The target is a 2'-5' RNA ligase from Comamonadaceae.

Target sequence: MSQLHDLYYFLFPTPLAAETAKRLLQRLQGPCGAGRGEPMSLDRLHITLHYLGRFLNSIPREVIDLALAAGSAMDYEPFGVRLDVLQSRGGFEKGTFGTVELAPQAGAARELRGFQHALGNTMRRMGFAETQIRSHFHPHMTLHYKHERIDPMVVAPVAWTVTQFALVDSLYGLSRHDVLARWSLQARQQAFLDW

Starting nanobody, numbered sequentially along its chain: QVQLVESGGGLVQAGGSLRLSCAASGLLFIINIVGWFRQAPGKEREFVAAIAVDGITKYADSVKGRFTISRDNSKNTQYLQMNSLKPEDTAVYYCAAKNKVSFPDGGPKTYWGQGTQVTVSS

Here is the predicted structure of the unmutated complex.
Amino acid sequence: MSQLHDLYYFLFPTPLAAETAKRLLQRLQGPCGAGRGEPMSLDRLHITLHYLGRFLNSIPREVIDLALAAGSAMDYEPFGVRLDVLQSRGGFEKGTFGTVELAPQAGAARELRGFQHALGNTMRRMGFAETQIRSHFHPHMTLHYKHERIDPMVVAPVAWTVTQFALVDSLYGLSRHDVLARWSLQARQQAFLDW
Amino acid sequence: QVQLVESGGGLVQAGGSLRLSCAASGLLFIINIVGWFRQAPGKEREFVAAIAVDGITKYADSVKGRFTISRDNSKNTQYLQMNSLKPEDTAVYYCAAKNKVSFPDGGPKTYWGQGTQVTVSS
Repeated sequence: MSQLHDLYYFLFPTPLAAETAKRLLQRLQGPCGAGRGEPMSLDRLHITLHYLGRFLNSIPREVIDLALAAGSAMDYEPFGVRLDVLQSRGGFEKGTFGTVELAPQAGAARELRGFQHALGNTMRRMGFAETQIRSHFHPHMTLHYKHERIDPMVVAPVAWTVTQFALVDSLYGLSRHDVLARWSLQARQQAFLDW
Repeated sequence: QVQLVESGGGLVQAGGSLRLSCAASGLLFIINIVGWFRQAPGKEREFVAAIAVDGITKYADSVKGRFTISRDNSKNTQYLQMNSLKPEDTAVYYCAAKNKVSFPDGGPKTYWGQGTQVTVSS
């Protein structure tokens, strides 16, 4: 049996931020419509920074090593993320619904965008193809798949300080994310003090 | 993993110079800081110098202006140039390297060499 692996760089919310998102997720499921659509499980909430590709049966060691090198080359301080717009994406096709996501307000998330761009630059430096580097970044956290469209609304924010990012192997069809590596963000001066 | 091997230690007269080398092997691309520590007999290991992957350096006050840390990435080697040596610089010098990546089976680590003896005679 073939297994597809999707390789990503992700950010994960803190447990507190994830609990805040849980309340919004519960509103999306409705009282009598439970079982329609596909809510995101709490432990799989994330923001995708980059999609590095899809691989059959195993991820080549060379790709993993390049991803480890790119992540390890990052020198970036912790920054805040605030997601306070609940909105739909997609859902125009016959017989399908779209996703519901949390996103920052227009013009916000400059530090997150800067971080994602910096990571793309290290990936390019390590030799990743431009098709593996996301140039049009839409920061968001998906809460629900296959949900009826909703009007955009400002909601109680899901917010946290980003102190880590991760390299993740997503096993297609198994609802499983294997974290291959994590990196802490810290100021350079603080890194020297730990010595 | 990462292995570190020091060389260049020895006996030198006060006022003299010595250059220590540290050759590294293994998963080197995960390392973000390299540096040197030293330990004199009966004392605790103390920080000497460090250089980050972006080239920024830090020195202990006792060696500032006399010691210079540098890297040669093409050889995966770092160097400690020690000038104007004093008897109080006598110690075993240890190369160190630090990462900030965590794998499922372990968190960030500091990797150490075996040490090289530096003896400064009066």

All structures and effects on binding described here are computed, not measured.

Following two changes to the nanobody, glycine 35 to valine in CDR1 and serine 102 to alanine in CDR3, the complex is predicted to be less stable. In the starting design, Gly35 grazes the target's Trp195, and Ser102 forms a backbone-to-backbone hydrogen bond with the target's Arg182. The variant cannot be placed reliably on the target, so its contacts are unknown. Valine may crowd a spot where glycine fits, but the two changes cannot be judged separately. The starting design remains the baseline.

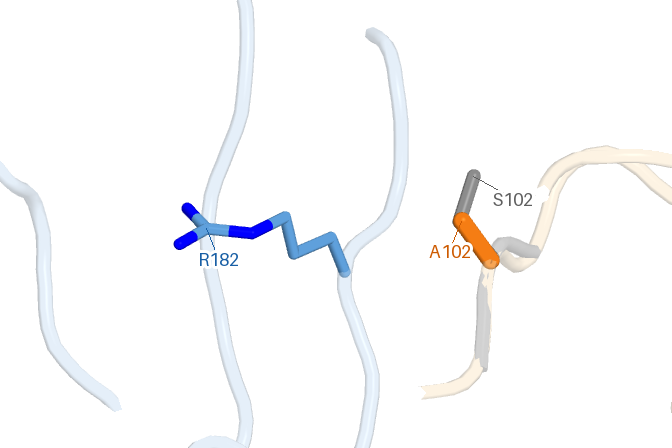
Serine 102 to alanine beside the target's Arg182, with the old side chain in gray, the new one in orange and the target in blue. In every panel, a dashed line is a polar contact in that particular model; the text counts only contacts that most of the models share.

The aspartate 54 to glutamate variant, altered in CDR2, shows better predicted binding. Asp54 forms a salt bridge with the target's Arg188 but also lies near the like charge of the target's Asp75. Glutamate, longer by one methylene group, loses the salt bridge and stays close to Asp75, so the contacts do not explain the gain. Glu54 is carried into the new baseline.

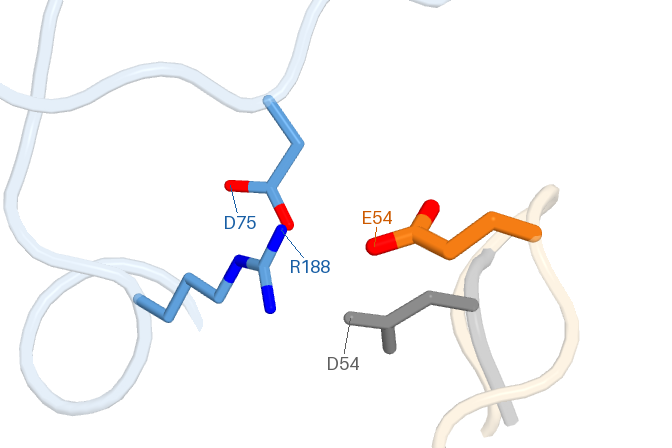
Aspartate 54 to glutamate, with the target's Asp75 and Arg188.

For serine 102 to valine, the model expects binding to fall. The backbone hydrogen bond to the target's Arg182 survives, but other CDR3 contacts shift. The nanobody's Lys98 gains a salt bridge with the target's Asp194 while losing a hydrogen bond to the backbone of Ala191, and the nanobody's Thr110 comes away from the target's Trp195. A small, polar serine may support the shape of this loop better than a branched, nonpolar valine. Ser102 stays.

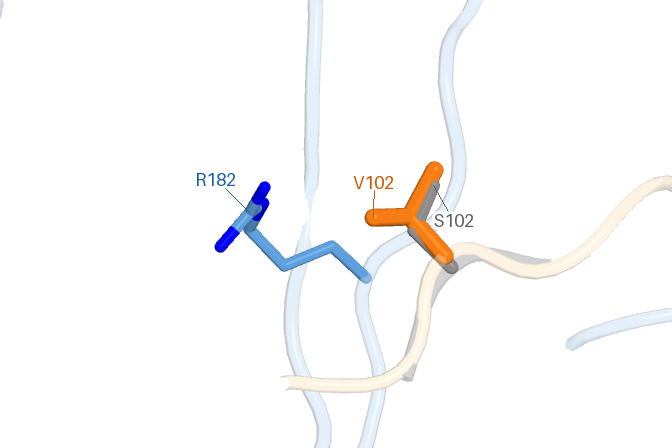
Serine 102 to valine, with the target's Arg182.

The glycine 35 to asparagine mutant should bind the target far less avidly than the baseline, according to the prediction. The light contact of Gly35 with the target's Trp195 gives way to a complex with no dependable arrangement. Both variants that put a side chain here behave this way, which suggests that glycine leaves room needed by the tryptophan or by the nanobody's own fold. Gly35 is kept.

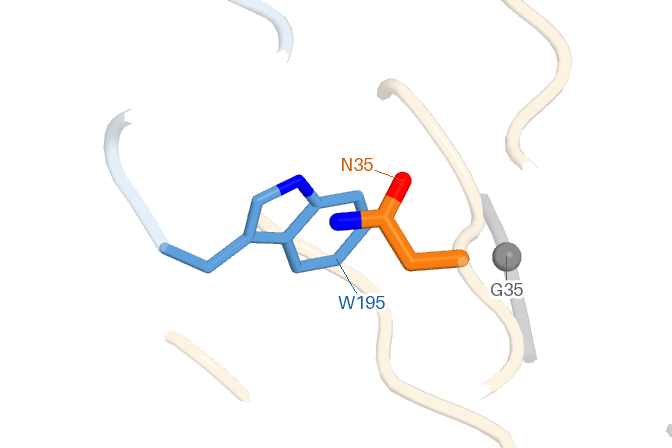
Glycine 35 to asparagine near the target's Trp195, with the variant laid onto the earlier design's pose.

Predicted affinity after changing alanine 96 to tyrosine is greatly reduced. Ala96, at the base of CDR3, rests its methyl group against the target's Trp195, and with tyrosine there the binding position becomes uncertain. Aromatic rings often pack well together, but only when there is space for both. Here the new ring probably competes for the space that Trp195 occupies, and the baseline retains alanine.

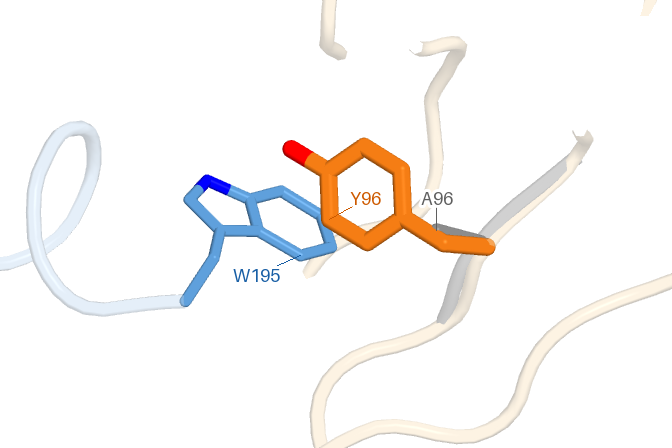
Alanine 96 to tyrosine near the target's Trp195, with the variant superimposed on the earlier design's pose.

Following glutamate 54 to histidine together with alanine 96 to isoleucine, the modelled complex is less stable. His54 packs against the target's Asp75, replacing an encounter between like charges, and Ile96 still contacts the target's Trp195. Around that tryptophan, the nanobody gains a contact from framework residue Phe47 and loses the one from Thr110. Its Lys98 also loses the hydrogen bond to the target's Ala191 backbone. The larger isoleucine may be displacing the tryptophan, although either change could be responsible for the result. Neither is adopted.

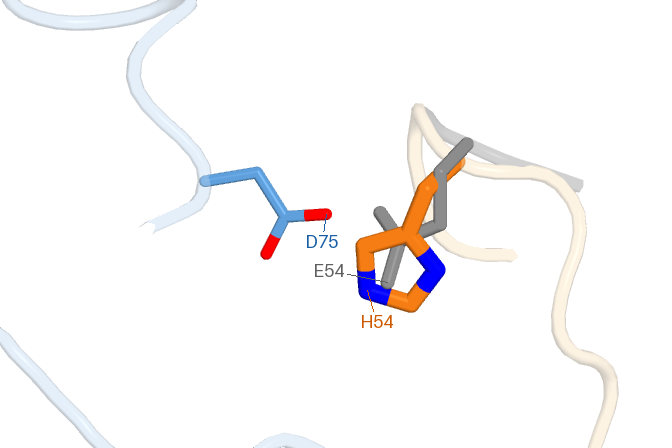
Glutamate 54 to histidine beside the target's Asp75, with the old binder laid onto the new pose.

The phenylalanine 103 to tryptophan variant shows poorer predicted binding. Both side chains reach from CDR3 to the target's Leu68 and Ala181, a nonpolar patch spanning a helix and a strand. The nanobody's Thr110 gains a hydrogen bond to the target's Trp195, while its Lys100 loses one to the backbone of the target's Met74. Phenylalanine appears to cover the patch adequately already, and the larger ring may only nudge the loop. Phe103 remains.

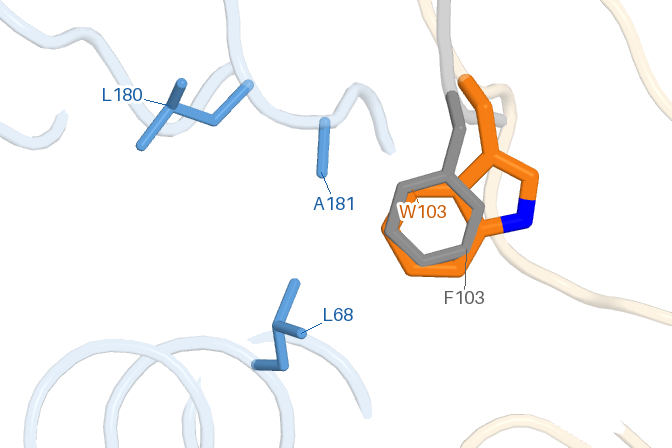
Phenylalanine 103 to tryptophan, with the target's Leu68, Leu180 and Ala181.

For lysine 100 to asparagine, also in CDR3, the model expects binding to rise. Lysine donates a hydrogen bond to the backbone of the target's Met74, whereas asparagine only brushes the target's Ser72, Arg182, Trp183 and Ser184. The gain therefore has no obvious source in the contacts. One possibility is that a short, neutral amide costs less to accommodate than a long, flexible, charged chain. Asn100 joins Glu54 in the baseline.

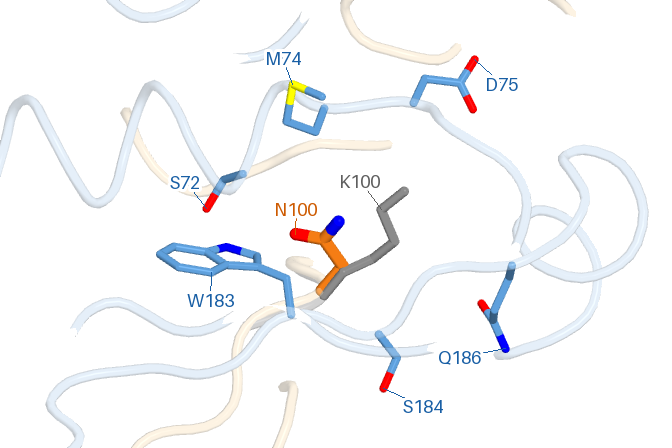
Lysine 100 to asparagine, with target residues including Ser72, Met74, Trp183 and Ser184.

The valine 101 to phenylalanine mutant is expected to bind the target much less avidly than the baseline. Val101 in CDR3 lies against the target's Trp183. Phenylalanine keeps this contact and extends to the target's Leu68 and Ala181, but the nanobody's own Phe103 loses both of those partners. The new ring seems to displace a well-placed neighbor, and new packing and hydrogen bonding between the nanobody's Asn100 and the target's Ser72 do not make up for it. Val101 is retained.

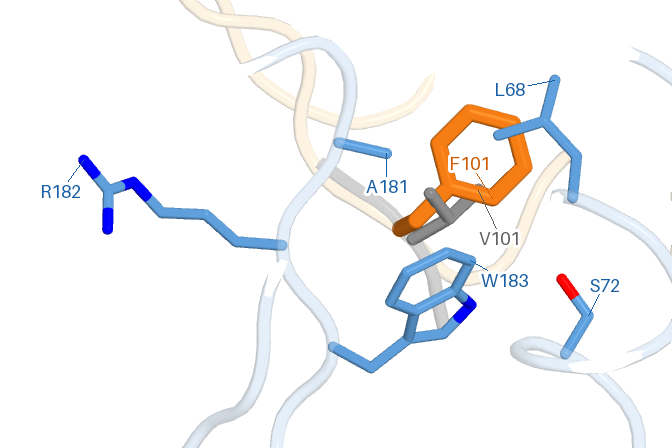
Valine 101 to phenylalanine, with target residues including Leu68, Ala181 and Trp183.

Computed affinity after changing alanine 50 to proline is sharply reduced. Either residue at this CDR2 position contacts the target's Phe192, and the losses appear farther along the loop. The nanobody's Val53 leaves the target's Ala73. Its Glu54, which in the current baseline does form a salt bridge with the target's Arg188, moves away from both Arg188 and Asp75. Proline restricts the backbone and lacks an amide hydrogen, so it may distort the strand leading into the loop. Ala50 stays.

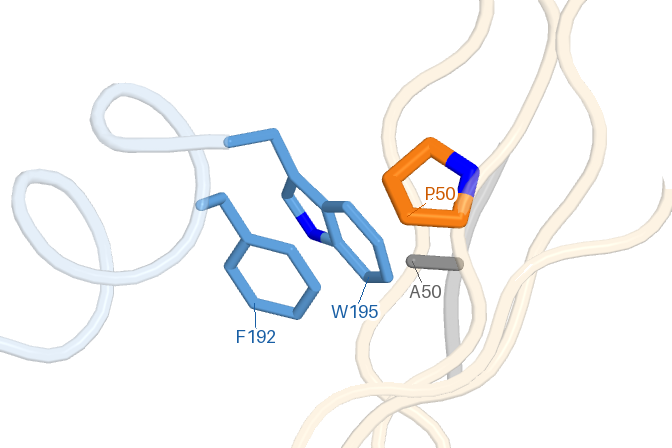
Alanine 50 to proline, with the target's Phe192 and Trp195.

Following isoleucine 33 to tryptophan in CDR1, the complex is predicted to be less stable. Ile33 packs against the target's Phe192 and Trp195. Tryptophan keeps both partners, reaches the target's Arg188 and hydrogen-bonds to its backbone. The nanobody also gains contacts from Glu54 to Arg188 and from Asn100 to the target's Ser72 backbone, but its Ala52 and Val53 part from the target's Phe192 and Ala73, respectively. The bulky ring may gain its reach at the expense of the fit of CDR2, and the change is dropped.

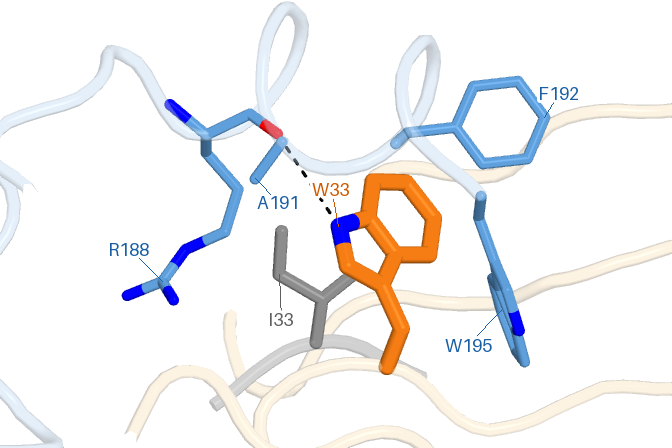
Isoleucine 33 to tryptophan, with the target's Arg188, Ala191, Phe192 and Trp195.

The isoleucine 33 to leucine variant shows essentially unchanged predicted binding. Leucine meets the same two target rings, Phe192 and Trp195, and the nanobody loses only the contact of Ala52 with Phe192. Taken with the tryptophan result, this suggests that a medium-sized aliphatic side chain suits the position and that its branching matters little. With nothing gained, the baseline keeps Ile33.

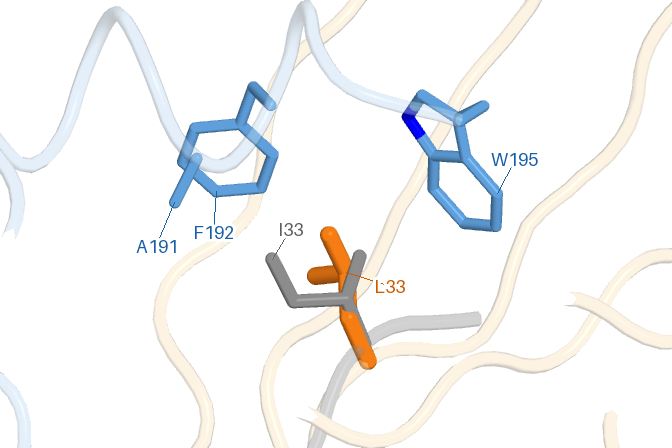
Isoleucine 33 to leucine, with the target's Ala191, Phe192 and Trp195.

For asparagine 100 to histidine, the model expects binding to fall. Histidine still skims the target's Arg182, Trp183 and Ser184, but no longer Ser72. The nanobody's Phe47 gains a contact with the target's Trp195, while its Lys98 loses a hydrogen bond to the backbone of the target's Asp194. Since position 100 has so little direct contact, the ring may act by shifting CDR3. Asn100 is kept.

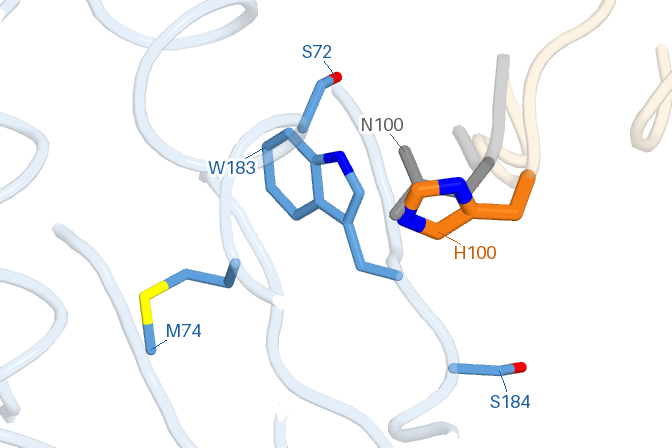
Asparagine 100 to histidine, with the target's Ser72, Met74, Trp183 and Ser184.

The double mutant combining asparagine 100 to isoleucine with phenylalanine 103 to leucine is predicted to bind far less avidly than the baseline. Ile100 makes only glancing contact with the target's Ser72, Arg188 and Ala191. Leu103 keeps the target's Ala181 but falls short of Leu68. The nanobody's Lys98 again loses its bond to the target's Asp194 backbone, although Phe47 and Glu54 gain packing with the target's Trp195 and Arg188, respectively. Incomplete cover of the nonpolar patch is a plausible cost, but it cannot be separated from the effect of Ile100. Both changes are discarded.

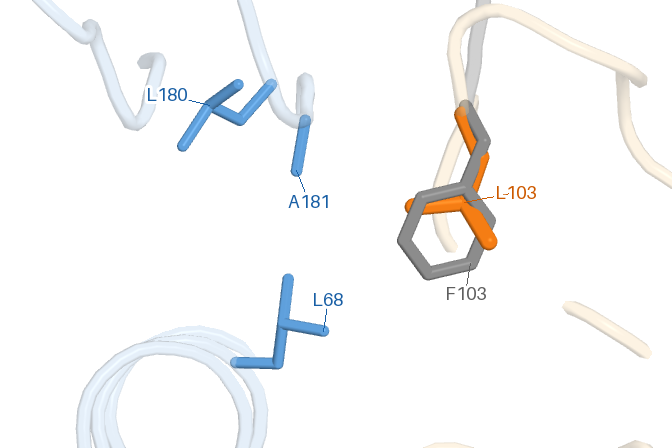
Phenylalanine 103 to leucine, with the target's Leu68, Leu180 and Ala181.

Predicted affinity after changing alanine 97 to arginine is much reduced. Both residues, at the base of CDR3, make only marginal contact with the target's Trp195. The nanobody's Leu28 gains the target's Leu68, but its Val53 loses the target's Ala73 and its Lys98 loses the bond to the target's Asp194 backbone. Position 97 usually faces into the antibody fold, so a long, charged side chain may disturb the support for the loops. Ala97 remains.

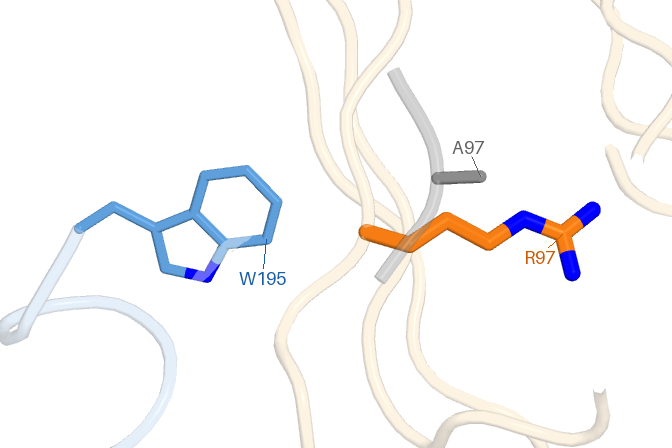
Alanine 97 to arginine, with the target's Trp195.

Following isoleucine 30 to valine in CDR1 and isoleucine 51 to tyrosine in CDR2, the modelled complex is far less stable. Ile30 has no consistent target contact in the baseline, and Ile51 only grazes the target's Phe192, yet the variant has no reliable binding position. Tyrosine may be too large for a site that normally packs within the nanobody, though the two changes are not tested apart. Both isoleucines stay.

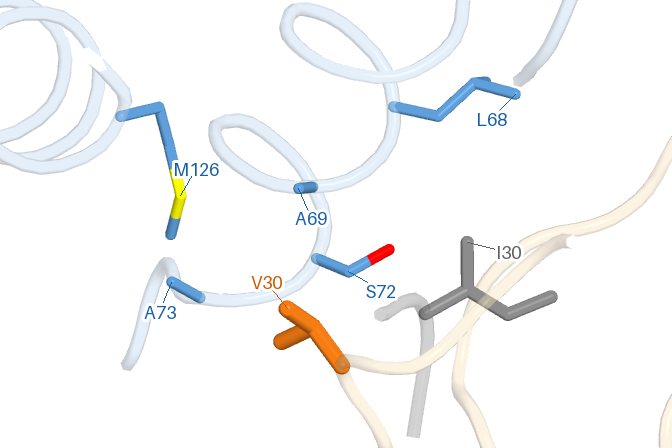
Isoleucine 30 to valine, with target residues including Leu68, Ala69, Ser72 and Met126.

The variant pairing asparagine 32 to tyrosine in CDR1 with glutamate 54 to aspartate in CDR2 shows far better predicted binding. Glu54 has a salt bridge with the target's Arg188 but sits near Asp75. Asp54 escapes that like charge, packs against the target's Ala73 and pairs with both Arg125 and Arg188. The nanobody also gains contacts from Ile30 to the target's Asp65 and from framework residue Trp112 to the target's Trp195. Position 32 has no lasting target contact before or after, so tyrosine may act by shaping CDR1. Aspartate fared worse than glutamate in the starting design, which suggests that its value depends on its surroundings, and neither change can be credited alone. Both are carried forward.

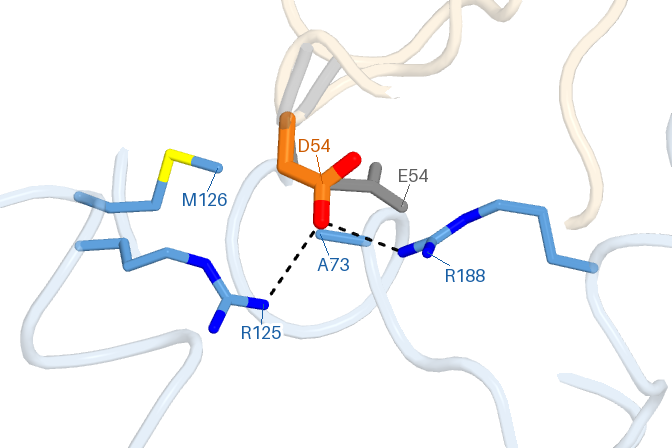
Glutamate 54 to aspartate, with the target's Ala73, Arg125, Met126 and Arg188, and the old binder laid onto the new pose.

This variant is the best overall. It has a confidently modelled interface and is predicted to bind far better than the starting design, from which it differs only by Tyr32 and Asn100, since position 54 has returned to aspartate.

Final sequence: QVQLVESGGGLVQAGGSLRLSCAASGLLFIIYIVGWFRQAPGKEREFVAAIAVDGITKYADSVKGRFTISRDNSKNTQYLQMNSLKPEDTAVYYCAAKNNVSFPDGGPKTYWGQGTQVTVSS

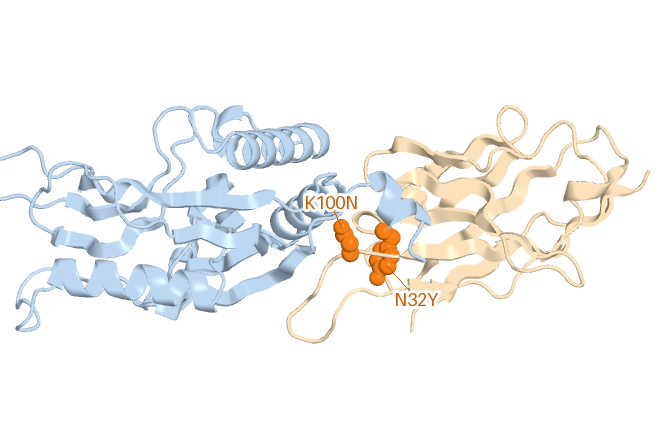
The whole final complex, with the target in pale blue, the nanobody in pale orange and the side chains that differ from the start as orange spheres.

The predictions favor a binder that encloses the target's Phe192 and Trp195 without crowding them. In this nanobody, that means a medium aliphatic residue at 33, small residues at Gly35, Ala50, Ala52 and Ala96, and aromatic walls from Phe37 and Trp112. Beside these, Lys98 hydrogen-bonds to the backbone of the target's Ala191 and Asp194.

Along the target's strand from Ala181 to Trp183, the preferred arrangement is a compact Val101, a Ser102 whose backbone pairs with the target's Arg182, and a Phe103 that bridges the target's Ala181 and Leu68. Asparagine is the best of the residues tried at 100. The nanobody's Leu28, Ile30, Ile31 and Val53 supply nonpolar contacts along the target helix from Asp65 to Ala73. An acidic residue is favored at 54, in the best design an aspartate, accompanied by Tyr32, that reaches the target's Arg125 and Arg188 and stays clear of Asp75.

The predictions disfavor added bulk at nanobody positions 35, 96 and 97, larger rings at 33, 101 and 103, proline at 50 and valine at 102. On this target, a new contact appears to be worth little if it displaces one that already fits.